Researcher: Which surface of the target is the binder meant to cover, and what is it made of? The target is a putative Se/S carrier protein-like domain-containing protein from Sporomusaceae, and the binder is a nanobody.
Target sequence: MSEAKDRLISFASVHHAIKAEKLLTEAGVAVTALPTPREISISCGQCLLLAAKDQQQALAVLAQADVLWSKLYSRDQQQRVYELLSEYGRNL
Starting binder sequence: EVQLVESGGGLVQPGGSLRLSCAASGGTFSSKYWGWFRQAPGKEREFVAAINLRYGLKAYADSVKGRFTISADNSKNTAYLQMNSLKPEDTAVYYCAKARSGGLRDWGQGTLVTVSS

In silico complex, binder last:
């Protein structure tokens, strides 16, 4: 059983998701682009999956670059359960 | 292959300051991204600060904002971390990293910072 959970970040638009993927990859953060799971968003789009240990760096990089992310989830891969951890303040 | 060597660690009292340096040598230095991370005993390595010289951007962990400043001089292949207002919880081995392709990073061997009253 996994004790560490992944992190999933949703974005305001596909353009923001693409910029985020580029910036995080350049920072050495391993990210995987995924379609937004239906369980967590009524807005379609692209999410980035990353390890929990990279969350702090990822959010700091995105904030400094003014990349508009929307929601941050913890993902339990075994149970396919998403827990909302944070929302970007004004970008809903 | 890039070699990274950190220096500047040591013992300091709470409220003190230290300046860390990270010199890169060998290999190709195409990446303009530098990072600082730290690992306290019994904990996972955590992010401290990063600088992306291509975009002129600096990012910090919330726990160090306002106290630490990252900088880099790409012409000297060196990054720096100025650490002010140090606290006991900043005690850790500090590592610098340089990004390379594929979401990978090259790491230094670390420099110990001990903040103790």
């Amino acid at each position: 059983m996994s004790e560490a959970k992944d992190r999933l970040i949703s974005f305001a638009s596909v353009h923001h998701a693409i910029k985020a993927e580029k910036l995080l990859t350049e920072a050495g953060v391993a990210v995987t682009a995924l379609p937004t799971p239906r369980e967590i968003s009524i807005s379609c789009g692209q999410c980035l999956l990353l390890a929990a240990k990279d969350q702090q760096q990822a959010l700091a990089v995105l904030a400094q670059a003014d990349v508009l992310w929307s929601k941050l989830y913890s993902r339990d891969q075994q149970q396919r359960v998403y827990e909302l951890l944070s929302e970007y303040g004004r970008n809903l | 292959e890039v070699q990274l060597v950190e220096s500047g660690g040591g013992l300091v009292q709470p409220g003190g300051s230290l300046r860390l340096s990270c010199a890169a040598s060998g290999g190709t230095f195409s990446s303009k991204y530098w990072g600082w991370f730290r690992q306290a005993p019994g904990k996972e390595r955590e992010f401290v600060a990063a600088i992306n010289l291509r975009y002129g951007l600096k990012a910090y962990a919330d726990s160090v904002k306002g106290r630490f400043t990252i900088s880099a001089d790409n012409s000297k292949n060196t990054a720096y971390l100025q650490m002010n207002s140090l606290k006991p919880e900043d005690t850790a081995v500090y590592y610098c990293a340089k990004a390379r392709s594929g979401g990978l990073r090259d790491w230094g061997q670390g420099t110990l910072v001990t903040v103790s009253s």

Modeller: Mostly helix, plus a short loop. The helical part offers Lys22, Leu23, Glu26, Ala27, Lys53, Asp54, Gln56, Gln57, Ala60, Val61, Gln64 and Ala65; the loop adds Gly28, Val29 and Ala30. So charges of both signs sit beside glutamines and small greasy side chains. Binder residues are numbered straight along the chain. The structures and the binding outcomes alike are computer estimates, drawn from predicted interfaces; nobody has measured them. The starting binder has no pose the model trusts, so its contacts can't be read.

Researcher: Start with the binder's first loop, CDR1, and its second, CDR2. Tell me what Tyr33 to Leu with Arg54 to Ser does to affinity for the target.

Modeller: Lowers it, by prediction, so the start remains the running best. The pair removes an aromatic hydroxyl and a positive charge. Neither design has a trustworthy pose, so the contacts can't explain the loss or divide it between the two swaps.

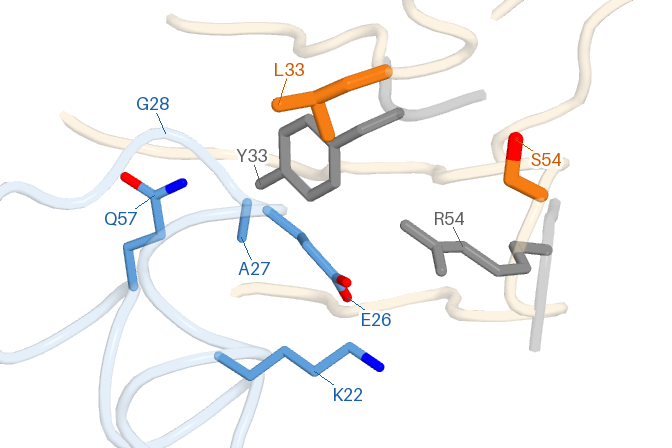
Close-up of Tyr33 to Leu and Arg54 to Ser, old side chains gray, new ones orange and target residues blue, among them Glu26, Ala27 and Gln57. Dashes in these pictures mark polar contacts in a single prediction; a bond that most other predictions lack is treated as absent in the text.

Researcher: Now the third loop, CDR3. How does the Gly103 to Gln mutant compare with the running best in its affinity for the target?

Modeller: It is predicted to fall short, and the running best stays. Glutamine puts a long polar side chain where glycine has none. Crowding is possible, but without a reliable pose that is only a guess.

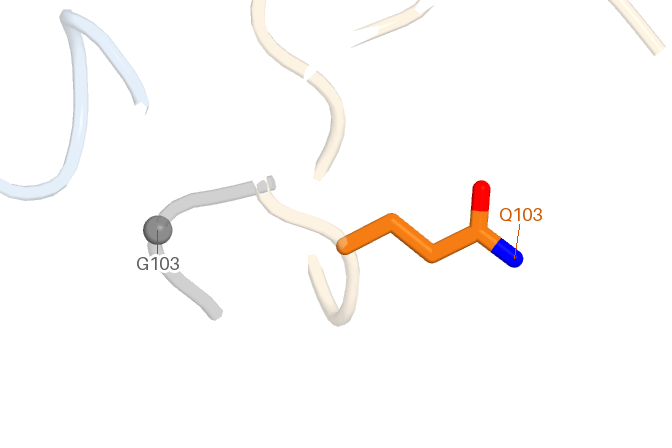
Close-up of Gly103 to Gln, with the old binder laid onto the new pose; no target residue is close enough to be drawn.

Researcher: Take Lys58 to Asn, late in CDR2, together with Gly103 to Ile. Is that mutant a weaker or stronger partner for the target?

Modeller: Weaker, the predictions say, and it is set aside. One swap trades a charge for a shorter polar group; the other puts a bulky greasy side chain on the glycine position. Which one costs binding can't be told here.

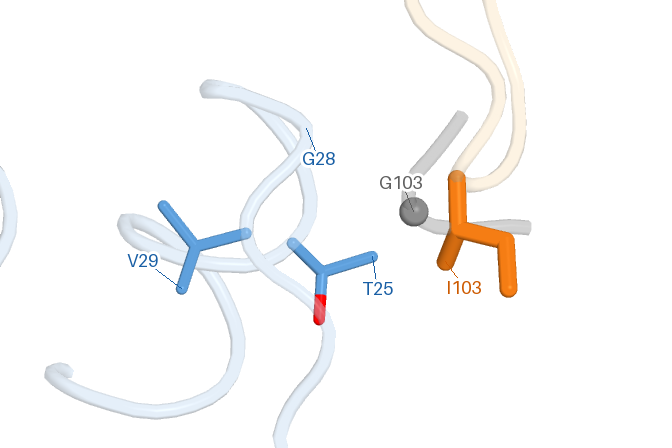
Close-up of the Gly103 to Ile swap, with target residues Thr25, Gly28 and Val29 drawn.

Researcher: Say we engineered Arg105 to Phe into CDR3. Gain, loss, or no real change in binding?

Modeller: A predicted loss; the running best is unchanged. Phenylalanine is greasy and uncharged, so whatever the arginine's positive charge offers is gone. What it offers in this design is hidden, since there is still no dependable pose.

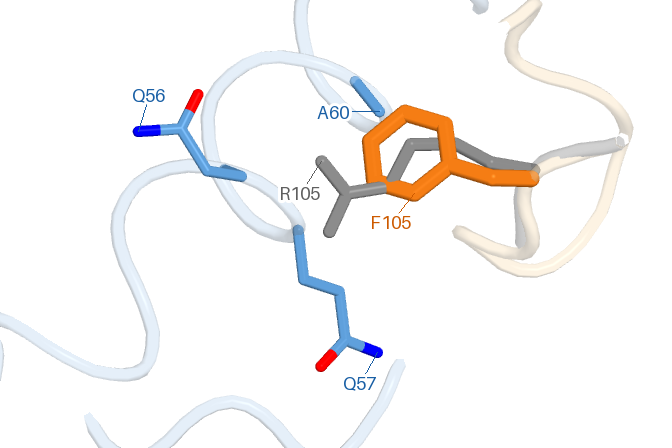
Close-up of Arg105 to Phe, with the old binder laid onto the new pose and target residues Gln56, Gln57 and Ala60 drawn.

Researcher: Could Tyr33 to Phe plus Arg105 to Met give the binder a tighter hold on the target?

Modeller: No, a looser hold is predicted, and the mutant is dropped. Phenylalanine keeps tyrosine's ring but lacks its hydroxyl, while methionine lacks arginine's charge. The swaps come together and no contacts can be read, so the blame stays shared.

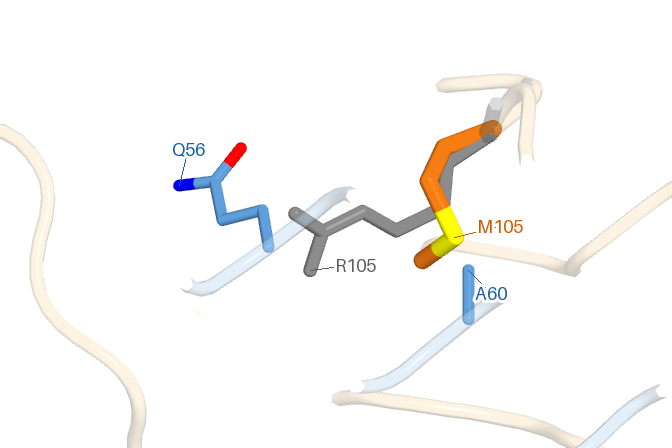
Close-up of the Arg105 to Met swap, with the old binder laid onto the new pose and target residues Gln56 and Ala60 drawn.

Researcher: Suppose Tyr55 to Arg and Lys58 to Asn, both in CDR2, were present. Would this binder become a poorer binder of the target?

Modeller: No, a far better one by prediction, and it becomes the running best. It also has contacts to read. Arg55 forms a salt bridge with the target's Glu26 and rests against Leu23, though it sits near the like-charged Lys22. Asn58 only grazes Gln64. The pairing of opposite charges probably helps, but nothing here separates the two swaps.

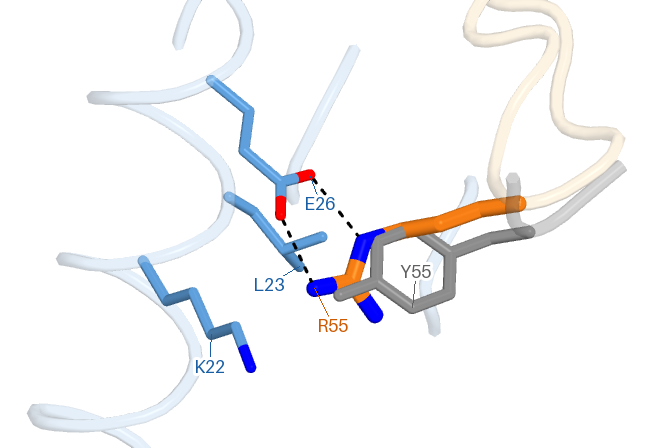
Close-up of the Tyr55 to Arg swap beside target residues Lys22, Leu23 and Glu26.

Researcher: On that new background, tell me what Leu104 to Lys in CDR3 does to affinity for the target.

Modeller: Raises it, the model predicts, so this mutant is the new running best. The contacts don't show why: both leucine and lysine make only slight contact with Gly28. Perhaps a charged side chain is simply more at ease than a greasy one where so little of it is buried.

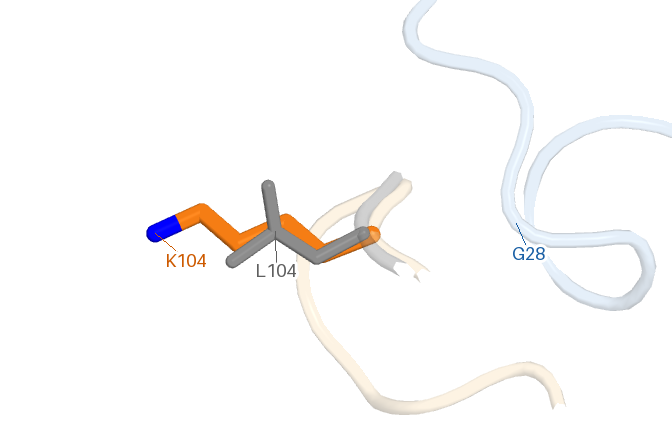
Close-up of Leu104 to Lys near target residue Gly28.

Researcher: How does a mutant with Tyr33 to Asn and Arg105 to Tyr compare with the running best in its affinity for the target?

Modeller: It falls far short in the predictions, and the running best stays. There, Tyr33 lies against Glu26 and Ala27 and hydrogen-bonds to Gln57. Arg105 makes a salt bridge with Asp54 and hydrogen bonds to Gln57 and the backbone of Gly28, despite Lys53 close by. The mutant has no trustworthy pose. Tyrosine can't replace arginine's charge beside Asp54, a likely part of the loss, but the swaps aren't separated.

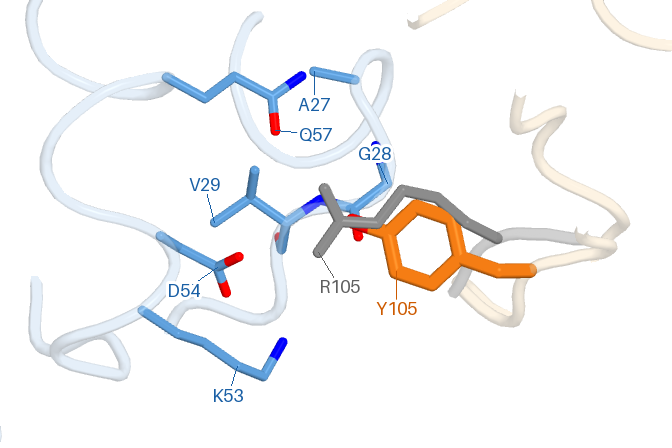
Close-up of Arg105 to Tyr, with the variant laid onto the earlier design's pose and target residues including Gly28, Lys53, Asp54 and Gln57 drawn.

Researcher: Asn52 in CDR2 hydrogen-bonds to Glu26. Is the Asn52 to Ile mutant a weaker or stronger partner for the target?

Modeller: Stronger, as predicted, and it becomes the running best. That is surprising from the contacts alone: the hydrogen bond goes, Ile52 only lightly meets Leu23 and Glu26, and Tyr33 and Ala99 each lose a packing contact. A greasy side chain near Leu23 may repay the loss, but the contacts don't prove it.

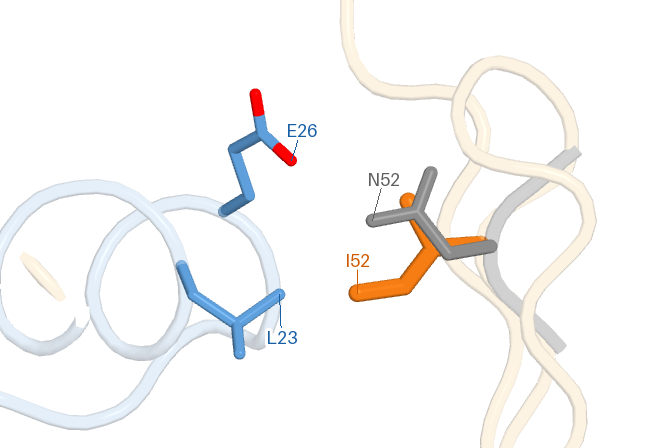
Close-up of Asn52 to Ile near target residues Leu23 and Glu26.

Researcher: Say we engineered Asn58 to Thr into this version. Gain, loss, or no real change in binding?

Modeller: No real change is predicted, so the running best is kept. Both are small, uncharged polar residues, and each just brushes Gln64. With so little contact, the position probably has little say between these two.

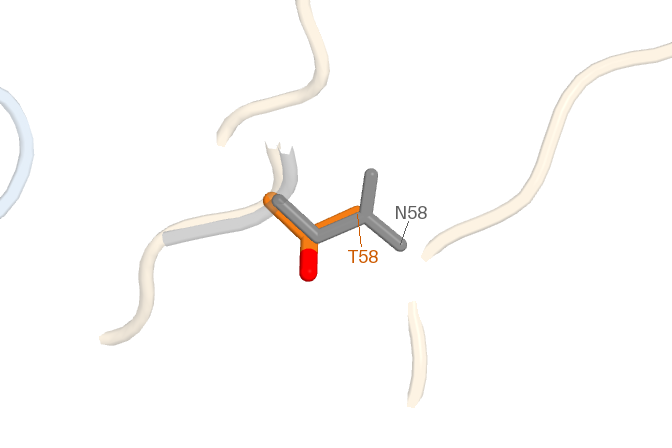
Close-up of Asn58 to Thr; no target residue is close enough to be drawn.

Researcher: Could Ile52 to Val give the binder a tighter hold on the target?

Modeller: No, a looser one is predicted, and isoleucine stays. Valine is greasy too, but smaller. Its light contact moves from Leu23 and Glu26 to Glu26 and Ala27, so lost reach toward Leu23 is a plausible reason. The backbone hydrogen bond between Gly103 and Ala30 also disappears, and Arg55 comes close to Lys22.

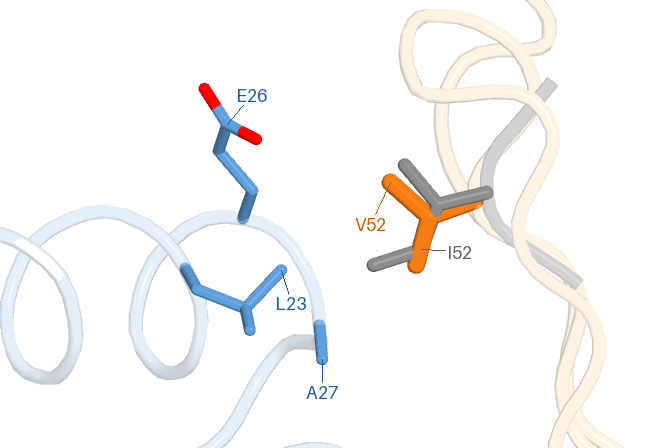
Close-up of Ile52 to Val, with target residues Leu23, Glu26 and Ala27 drawn.

Researcher: Suppose Ser101 to Arg were present in CDR3. Would this binder become a poorer binder of the target?

Modeller: No, about as good as before by prediction, and the running best stays. Neither side chain touches the target steadily, which fits the flat result. Around it, the Gly103 to Ala30 backbone bond is lost, while Leu57 gains packing on Val61 and Arg105 a hydrogen bond to the backbone of Ala27.

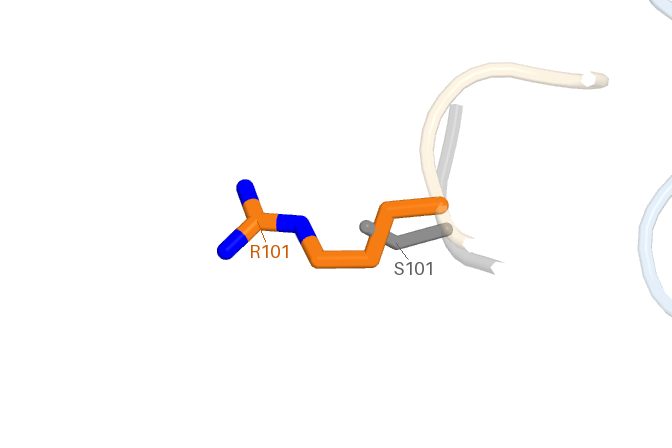
Close-up of Ser101 to Arg; no target residue is close enough to be drawn.

Researcher: Tell me what Ala59 to Leu, at the end of CDR2, combined with Gly103 to Asp does to affinity for the target.

Modeller: Lowers it greatly, by prediction; the mutant is rejected. In the running best, Ala59 packs against Ala60 and Val61, and Gly103 shares its backbone bond with Ala30. The mutant has no pose to trust. Leucine may be too big for a spot that alanine fills, but the aspartate could equally be at fault.

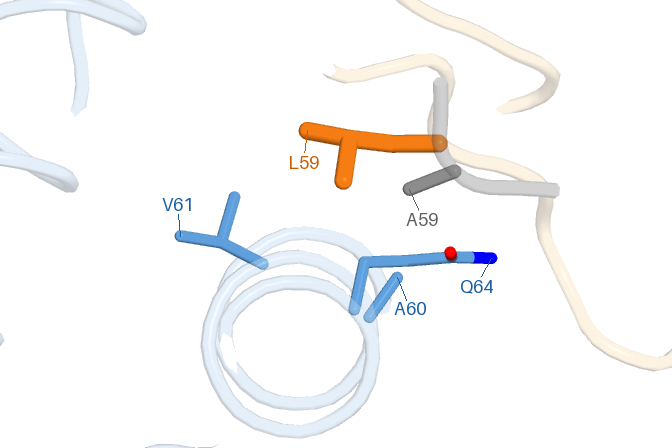
Close-up of the Ala59 to Leu swap, with target residues Ala60, Val61 and Gln64 drawn.

Researcher: How does Ala59 to Gly alone compare with the running best in its affinity for the target?

Modeller: Far below it, the predictions say, so alanine stays. Glycine has no side chain to pack against Ala60 and Val61, and the confident pose is lost. Losing that small greasy contact is the likely reason.

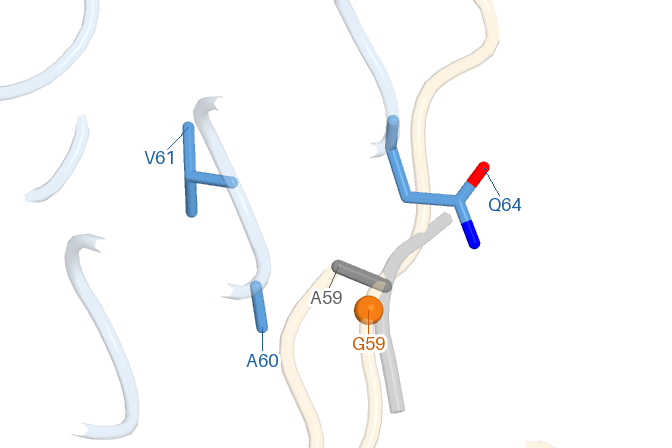
Close-up of Ala59 to Gly, with target residues Ala60, Val61 and Gln64 drawn.

Researcher: Leu57, also in CDR2, packs on Gln64 and Ala65. Is the Leu57 to Lys mutant a weaker or stronger partner for the target?

Modeller: Much weaker, as modelled, and the running best holds. Lys57 only skims Gln64. Elsewhere, Arg55 loses its salt bridge with Glu26 and its packing on Leu23, and Tyr33 its hydrogen bond to Gln57; new packing by Tyr33 and Ile52 doesn't make up for it. A charged side chain probably suits this greasy contact poorly.

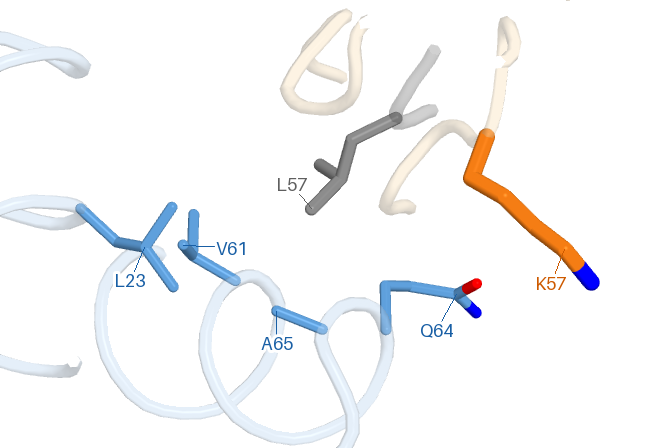
Close-up of Leu57 to Lys, with target residues Leu23, Val61, Gln64 and Ala65 drawn.

Researcher: Say we engineered Tyr33 to Ile, with nothing else altered. Gain, loss, or no real change in binding?

Modeller: A large predicted loss; tyrosine stays. Ile33 still packs on Glu26 and Ala27, but the packing on Gln57 and the hydrogen bond to it are gone. Isoleucine's side chain can't hydrogen-bond, which likely matters. The Gly103 to Ala30 backbone bond goes as well.

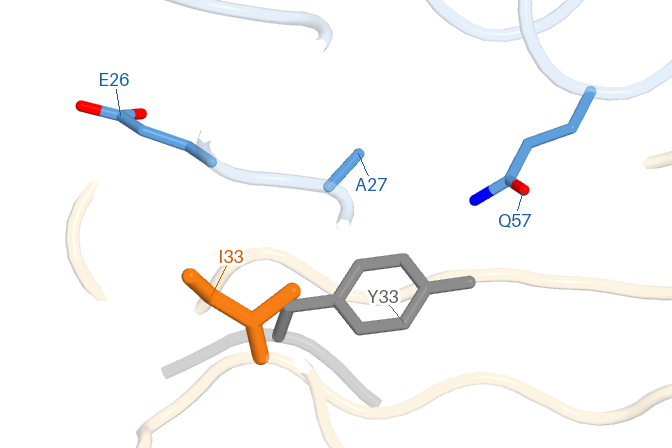
Close-up of Tyr33 to Ile, with target residues Glu26, Ala27 and Gln57 drawn.

Researcher: Could Leu57 to Tyr give the binder a tighter hold on the target?

Modeller: No, a much looser hold is predicted, and the running best stands. Yet Tyr57 keeps the packing on Gln64 and Ala65 and adds Leu23, so its own contacts don't explain the drop. The Gly103 to Ala30 bond is lost, but the Ser101 to Arg mutant loses it too at no clear cost.

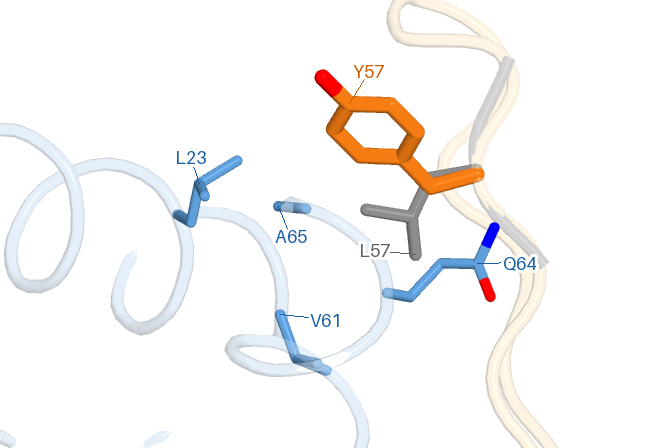
Close-up of Leu57 to Tyr, with target residues Leu23, Val61, Gln64 and Ala65 drawn.

Researcher: Which design is the best overall, then?

Modeller: The one carrying Asn52 to Ile, Tyr55 to Arg, Lys58 to Asn and Leu104 to Lys. It is predicted to bind far better than the start, through an interface modelled with moderate confidence.
Final binder sequence: EVQLVESGGGLVQPGGSLRLSCAASGGTFSSKYWGWFRQAPGKEREFVAAIILRRGLNAYADSVKGRFTISADNSKNTAYLQMNSLKPEDTAVYYCAKARSGGKRDWGQGTLVTVSS

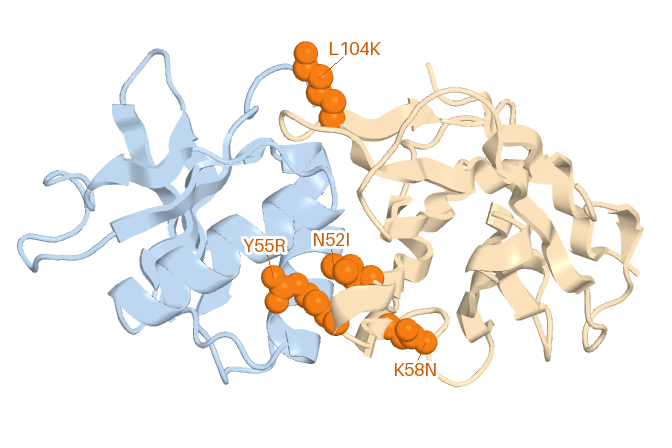
The whole final complex, target pale blue and binder pale orange, with the side chains that differ from the start as orange spheres.

Researcher: What does this target want from a binder?

Modeller: The predictions favor greasy side chains of the right size along CDR2. Leucine at 57 beats lysine and tyrosine, and isoleucine at 52 beats asparagine and valine. Alanine at 59 clearly beats glycine; leucine there fails only alongside another swap.

They also favor charges matched to the target's. Arg55 faces Glu26 and Arg105 faces Asp54, although the gain at 55 arrives with Asn58, and only phenylalanine is tried alone at 105. Tyr33 is worth keeping for its contact with Gln57: isoleucine alone does much worse, and leucine, phenylalanine and asparagine do worse in company. Gly103 is best left alone, since glutamine fails by itself and isoleucine and aspartate fail in pairs. The framework's Phe47 adds packing on Gln56, Gln57 and Ala60, plus a backbone hydrogen bond to Gln56, but no swap tests it.

Positions 58 and 101 look tolerant of the single swaps tried, and lysine is favored at 104 for reasons the contacts leave open. What to avoid is a charge at 57, a missing side chain at 59, or the loss of Tyr33.